# Editing a minibinder against a Phytophthora protein

The target is an ARS-binding protein 1 N-terminal domain-containing protein from Phytophthora; the sequence shown may be just one domain of it.

Target sequence: MGRWLTIENKRELIDKSAAEPGMTHSELARWSKRAFRLRKAPARNTVSDILKNASTIKKPEYGEGKRRKPLKERRLP

Starting 93-residue minibinder: ESDEEYEKERKEYLKRMKRKGEVFAIAIAKKRGYKILKMYFEYDEENYEAYVIVIVEDPKGNKYEWWIDRDFLQDLMFEFDTPEELEEWLKNQ

Modelled complex:
């Protein structure tokens, strides 16, 4: 199995973007591959979506594990 | 770089995201013995939300709503190049 972006990786990407406001989302994607030793760079749209969701991702209650639960469920009446 | 190129890239990205979420939901339903009654993709650009929503029924007839949120869909987009790659991976899980 390949390597997945962890919650920590997402937070580091957000921090990098804030520290380097001149970096495009494509440049951030290539940086992420190197920084997190990923098999491949994330898509530009994945970077964009992470940055748009930055305030939620940075909250401690977002998660403490490597990633969030894949599936949420509720019983219907 | 142009607005047109970005919109085309965005459309294809969301299409792949939708298909990957569907493939994942189908595999989980099959593994758990649930029947899929309805499945659809919701995307809300204004609120930066995406979901694959699935209505399922267990063998006893109980109905549930499943949803796979944007963060996991993004992980699927990152980890797998195509929905077919994800499907193959799921066969071994």
């Amino acid at each position: 199995m390949g390597r997945w972006l962890t919650i920590e990786n997402k937070r580091e990407l957000i921090d990098k973007s804030a520290a380097e406001p001149g970096m495009t989302h494509s440049e951030l994607a290539r940086w992420s591959k190197r920084a997190f030793r990923l098999r491949k760079a994330p898509a530009r749209n994945t970077v964009s979506d992470i940055l748009k969701n930055a305030s939620t991702i940075k909250k401690p209650e977002y998660g403490e594990g490597k990633r969030r639960k894949p599936l949420k469920e509720r019983r219907l009446p | 770089e142009s607005d047109e190129e970005y919109e085309k890239e965005r459309k294809e990205y969301l299409k792949r995201m939708k298909r990957k979420g569907e493939v994942f939901a189908i595999a989980i339903a099959k593994k758990r013995g649930y029947k899929i009654l309805k499945m659809y993709f919701e995307y809300d650009e204004e609120n930066y939300e995406a979901y694959v929503i699935v209505i399922v029924e267990d063998p006893k007839g109980n109905k549930y709503e499943w949803w796979i949120d944007r963060d996991f869909l993004q992980d699927l987009m990152f980890e797998f190049d195509t929905p077919e790659e994800l499907e193959e991976w799921l066969k071994n899980q």

The target's site includes a loop around W4, a loop from L38 to A43, the helix from R44 to N53, and a stretch from Y62 to L76 that contains a short strand. It is rich in lysine and arginine.

All structures and outcomes here are computed rather than measured, with each effect resting on how a model scores the interface it predicts. Every variant is compared with its parent, the best design up to that point.

## The edge strand and nearby loop

What follows from Y to L at position 64, in the binder's third strand? The variant scores level with the parent, which stays. Tyrosine lies against target E73, R74 and R75, and leucine keeps E73 and R75. Binder W67 and F80 also lose some packing. A smaller hydrophobic side chain seems able to stand in for the ring.

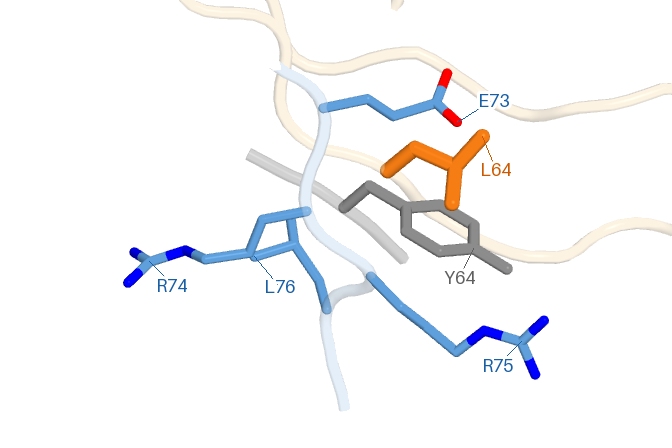
Y to L at position 64 beside target E73, R74, R75 and L76, with the old side chain gray, the new one orange and target residues blue, as in all close-ups. Here and below, any dashes link polar atoms that lie close in one sampled model; the description keeps to bonds found in a majority of the models.

How does the binder take D to Y at position 81, in a loop, together with W to I at position 89, in helix 3? The calculation disfavors the pair, and it is dropped. D81 forms a salt bridge with target K40, while W89 has no consistent target contact. The variant cannot be placed on the target with confidence. Losing the charge pair could be responsible, as could disturbing the binder's own fold.

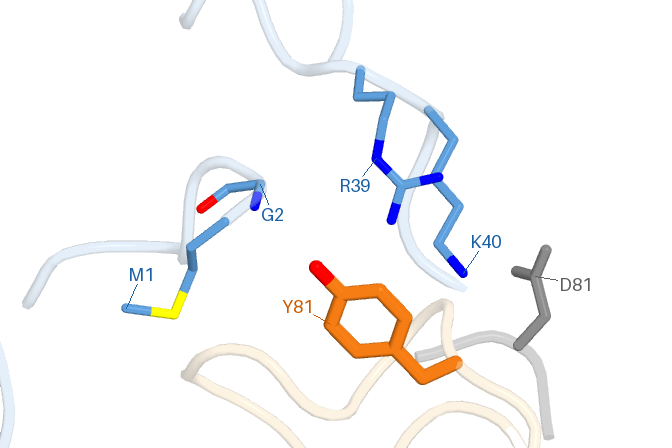
D to Y at position 81 near target R39 and K40, with the variant laid onto the earlier design's pose.

What about W to E at position 67, in strand 3, with F to Y at position 72, in helix 2? The modelled interface is about as good as before, so the parent remains. Glutamate gives up tryptophan's packing on target K72 and R74 but keeps the backbone hydrogen bond to K72, which needs no particular side chain. The ring at binder position 72 trades target W4 for K69 while holding P70.

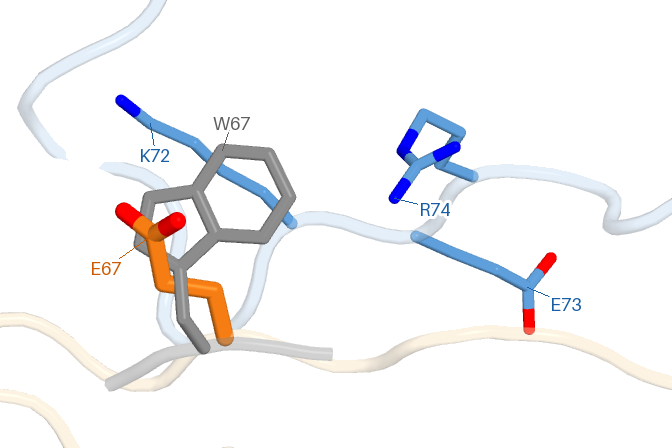
W to E at position 67 beside target K72, E73 and R74.

## Helix 1 and the binder's N-terminus

Does E to K at position 1, the binder's first residue, matter? It is predicted to weaken binding and is not kept. The glutamate only grazes target R44, and the lysine variant has no reliable pose. Extra positive charge near that arginine may be unwelcome, though this is an inference.

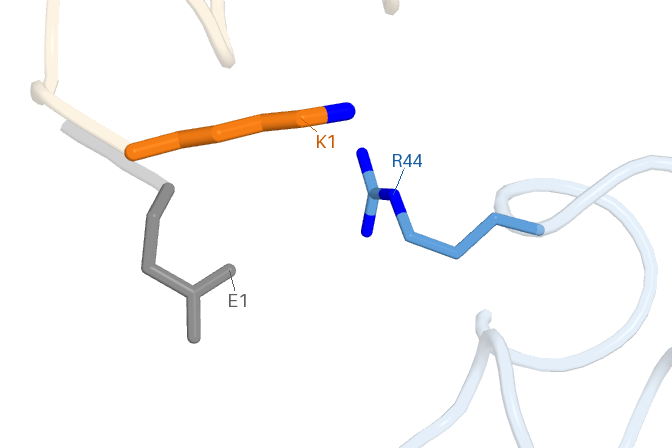
E to K at position 1 near target R44.

What does K to W at position 20, in helix 1, do? This variant scores above the parent and replaces it. Neither side chain touches the target consistently, and the only gain is a hydrogen bond from the backbone of binder F78 to target R39. The contacts leave the result largely unexplained; removing a positive charge or steadying the binder's fold might contribute.

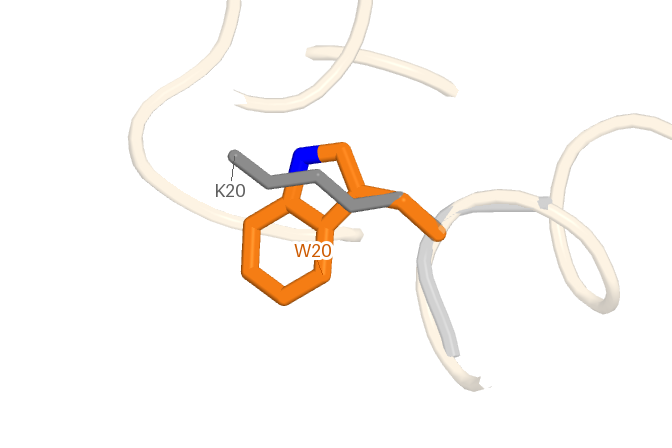
K to W at position 20, with no target residue close enough to draw.

How does R to Y at position 10, also in helix 1, fare? It is inferior by the score and is set aside. Arginine makes a hydrogen bond to target N45 and a salt bridge to D49. Tyrosine keeps only a hydrogen bond to D49, and binder Y13 comes away from target A43. A neutral hydroxyl is probably a poor substitute for a charged group that can serve both partners.

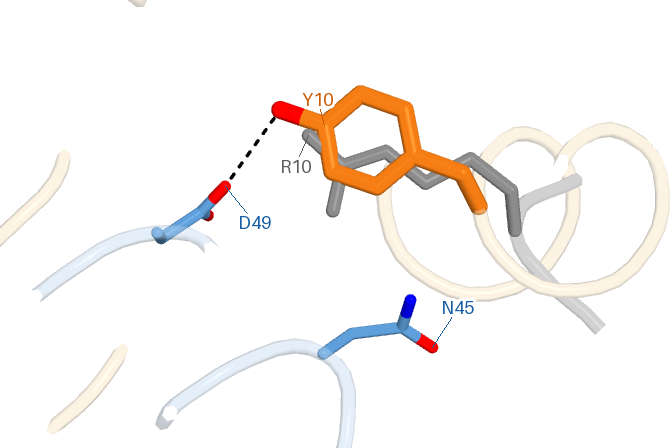
R to Y at position 10 beside target N45 and D49.

What happens with Y to I at position 13, a turn further along? The modelled interface deteriorates, so tyrosine stays. Its ring rests on target A43 and N45, and it hydrogen-bonds to T46. With isoleucine, no dependable pose emerges. The shorter, branched side chain has neither a flat face nor a hydroxyl, and either could be needed at the start of the target's helix.

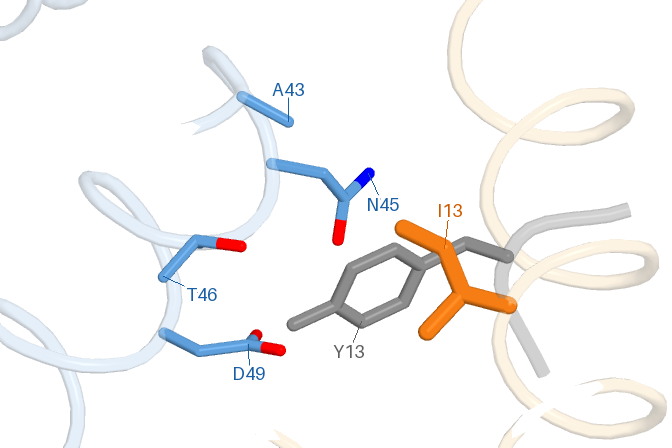
Y to I at position 13 near target A43, N45, T46 and D49.

## Facing the target's loops and helix

What comes of F to L at position 24, in helix 1, combined with D to S at position 81? The variant scores below the parent and is discarded. Leucine loses phenylalanine's packing on target P70, and serine merely brushes K40, where aspartate makes a salt bridge. New contacts elsewhere, including a salt bridge from binder E79 to target R39, evidently do not compensate. Either edit could be the costly one.

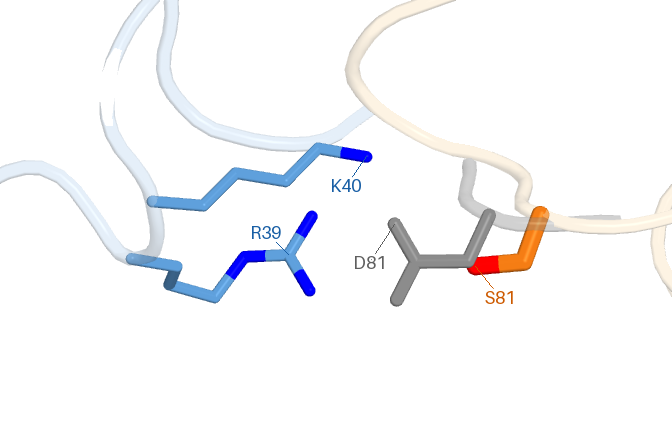
D to S at position 81 beside target R39 and K40.

And F to Y at position 24 with F to Q at position 78, in helix 2? The calculation favors this pair, and both edits carry forward. Tyrosine has only marginal contact with target P70. Glutamine gives up phenylalanine's packing on target W4, L38, K40 and P42, but its side chain hydrogen-bonds to the K40 backbone. The backbone of binder M77 gains a bond to K40 as well. Polar bonds may suit this loop's exposed main chain, though neither edit can be credited alone.

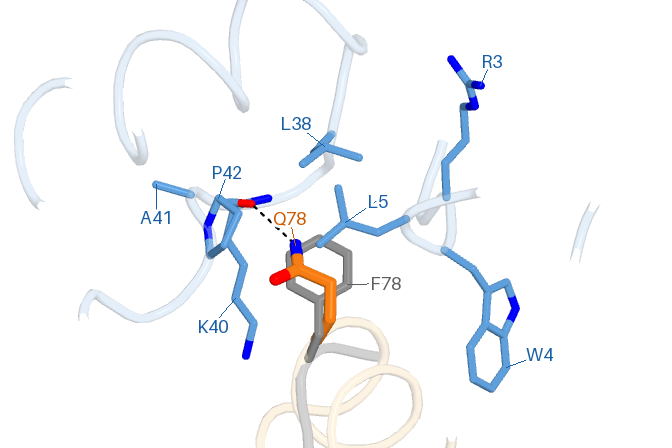
F to Q at position 78 among target W4, L38, K40 and P42.

What is the effect of E to Y at position 9, in helix 1, plus Y to M at position 48, in strand 2? The modelled interface deteriorates sharply, and the parent stands. Glutamate's salt bridge with target R44 and hydrogen bond to N45 give way to a glancing touch on N45. Methionine keeps the packing on target D49 and K52 and adds N53. The lost charge pair is the more visible damage, but the edits are not tested apart.

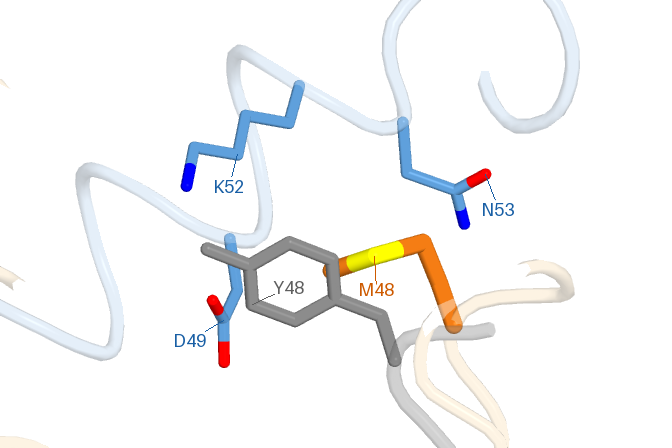
Y to M at position 48 beside target D49, K52 and N53.

How does Y to Q at position 64 work with Q to F at position 78? Together they score far below the parent and are dropped. Glutamine at 64 hardly engages the target's strand, and neighboring binder residues N62 and W66 lose hydrogen bonds to target R75 and E73. Phenylalanine at 78 regains its packing but cannot make a side-chain hydrogen bond. Since earlier parents carry F78, the loosened strand is a plausible contributor, though both edits may count.

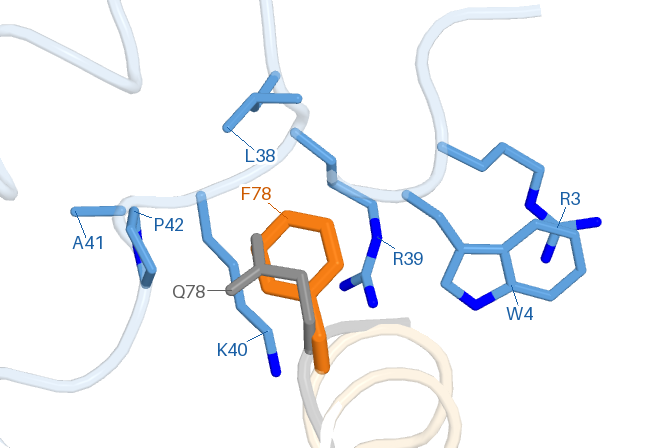
Q to F at position 78 among target W4, L38, K40 and P42.

What do R to K at position 10 and Q to M at position 78 do together? They are predicted to weaken binding greatly, and neither is kept. Lysine retains the charge, yet loses the salt bridge to target D49 and only skims N45, which suggests that arginine's reach and shape matter. Methionine settles against target L5 and P42 without glutamine's bond to the K40 backbone. Polar contacts are lost in both places, so the cost cannot be assigned to one.

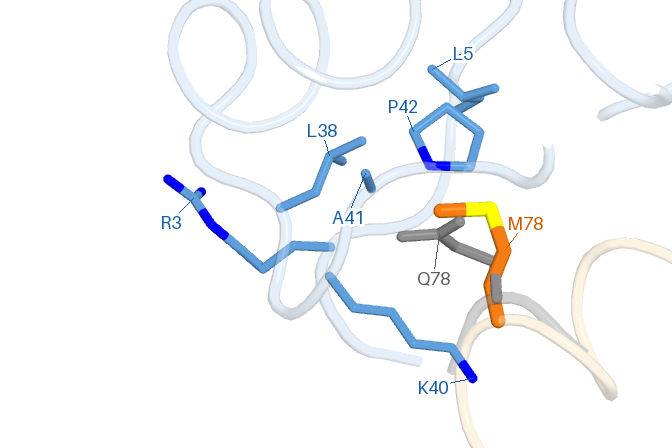
Q to M at position 78 near target L5, K40 and P42.

## Around target R44 and K40

How does E to P at position 1 compare? It is superior by the score and becomes the parent. By this stage the glutamate forms a salt bridge with target R44, whereas proline makes no lasting contact. Binder Y6 now packs against R44, while binder E9 loses its hydrogen bond to N45. The acid at position 1 is apparently dispensable. Taken with the lysine variant, this suggests that a neutral residue suits the spot and a positive one does not.

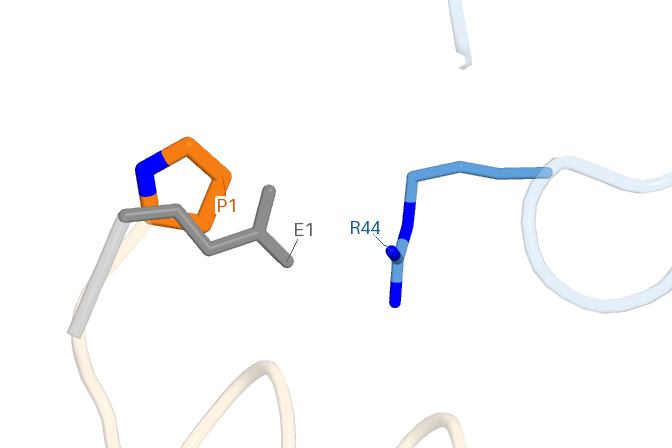
E to P at position 1 near target R44.

What does Q to R at position 78 bring? The calculation strongly disfavors it, so glutamine stays. Glutamine packs on target W4 and bonds to the K40 backbone. Arginine bonds to the R3 backbone instead and lies along L38 to P42. Further off, binder D69 and D71 lose their contacts with target R68. A long, positive side chain among target R3, R39 and K40 may push the interface out of its earlier arrangement.

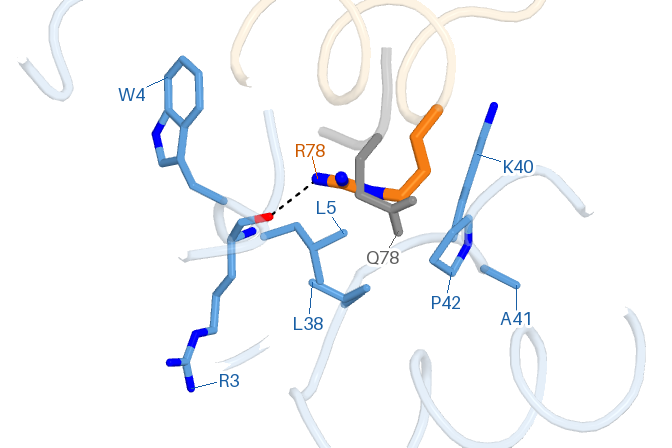
Q to R at position 78 among target R3, W4, L38, K40 and P42.

## Helix 1 and the target's 69–74 stretch

Does R to E at position 19, in helix 1, change anything? The score is essentially unmoved, and the parent is retained. Neither residue has a steady partner on the target. Making the binder more negative is evidently not enough in itself, even against so basic a site.

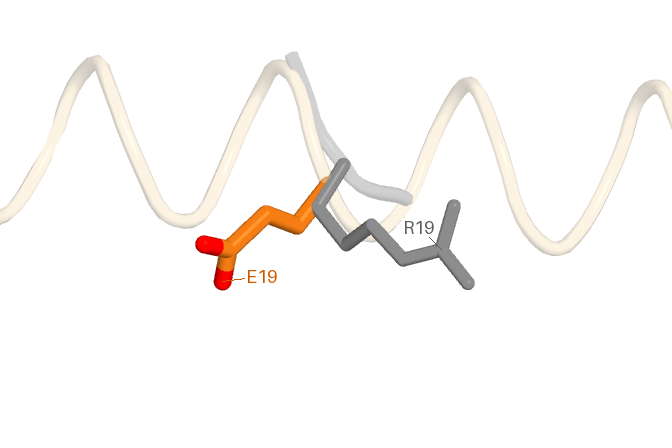
R to E at position 19, with no target residue near enough to draw.

What results from R to E at position 16, in helix 1, with W to E at position 67? The modelled interface improves, and both edits are carried forward. R16 sits close to target K40, a like charge; glutamate removes that pairing without making a steady contact itself. E67 keeps the backbone bond and packing with target K72 but loses E73 and R74. The backbones of binder E79 and F80 gain bonds to target R3 and K40. Relief of repulsion is a reasonable reading, since E67 appears earlier in a variant with no gain, but that variant also has another edit.

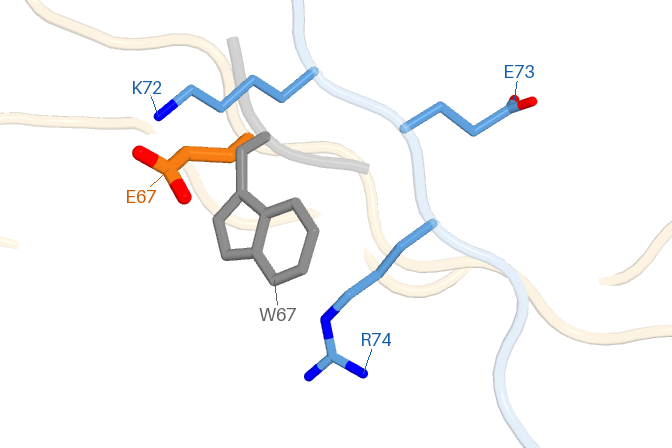
W to E at position 67 next to target K72, E73 and R74.

How does R to E at position 19 fare alongside F to E at position 72? The variant is inferior by the score and is not adopted. Position 19 again has no steady contact. At 72, phenylalanine's packing on target P70 and L71 is replaced by a faint touch on K69, and binder R70, D71 and Q74 also lose packing. The earlier neutral result at 19 points toward position 72.

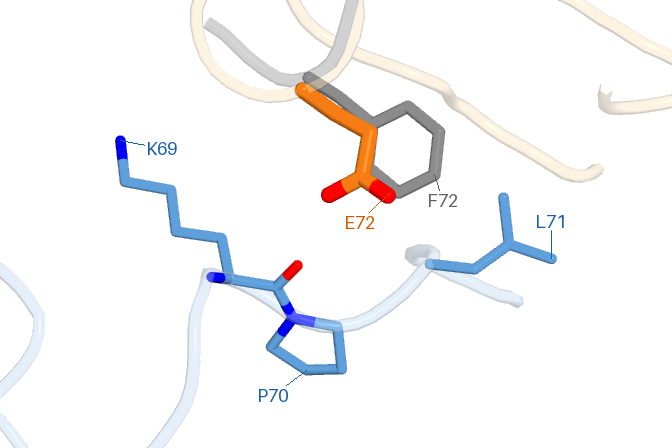
F to E at position 72 near target K69, P70 and L71.

What does F to E at position 72 do alone? It scores below the parent, which remains in place, so this edit is enough to cause a drop. Glutamate lies against target K69 without forming a salt bridge and leaves P70 and L71, while binder E79 loses its hold on target R3. Proline and leucine offer a nonpolar surface that probably suits a ring better than a carboxylate.

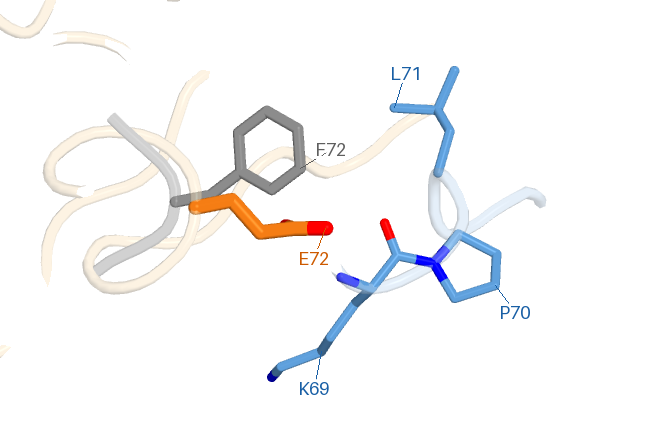
F to E at position 72 beside target K69, P70 and L71.

## The resulting complex

The best design carries E to P at position 1, R to E at 16, K to W at 20, F to Y at 24, W to E at 67 and F to Q at 78. It scores far above the starting design, and its interface is predicted with confidence.

Its sequence: PSDEEYEKERKEYLKEMKRWGEVYAIAIAKKRGYKILKMYFEYDEENYEAYVIVIVEDPKGNKYEWEIDRDFLQDLMQEFDTPEELEEWLKNQ

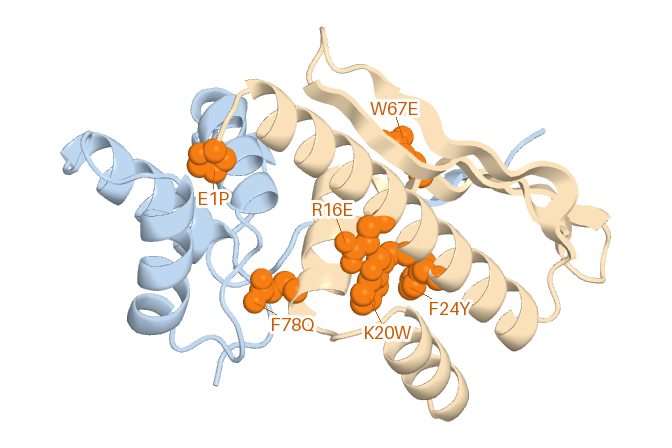
The whole final complex, with the target pale blue, the binder pale orange and side chains that differ from the start as orange spheres.

## What this target wants from a binder

At the target's helix, the predictions favor arginine at binder position 10 for N45 and D49, and tyrosine at 13 for A43, N45 and T46. An acid at 9 for R44 also looks useful, though it is changed only in a pair.

Along the target's strand, binder positions 63, 65 and 67 supply backbone hydrogen bonds. Position 64 accepts tyrosine or leucine, and 67 does not need tryptophan. Position 72 appears to want an aromatic ring against target P70 and L71.

At the target's R39–P42 loop, the favored design has glutamine at 78, bonding to the K40 backbone, and aspartate at 81, pairing with R39 and K40. Support for both comes partly or wholly from paired edits.

The predictions argue against positive side chains near the target's own, at binder positions 1 and 78 and probably 16. They also discourage trading nonpolar packing for an acid simply because the site is basic: charge appears to help only where it is well placed.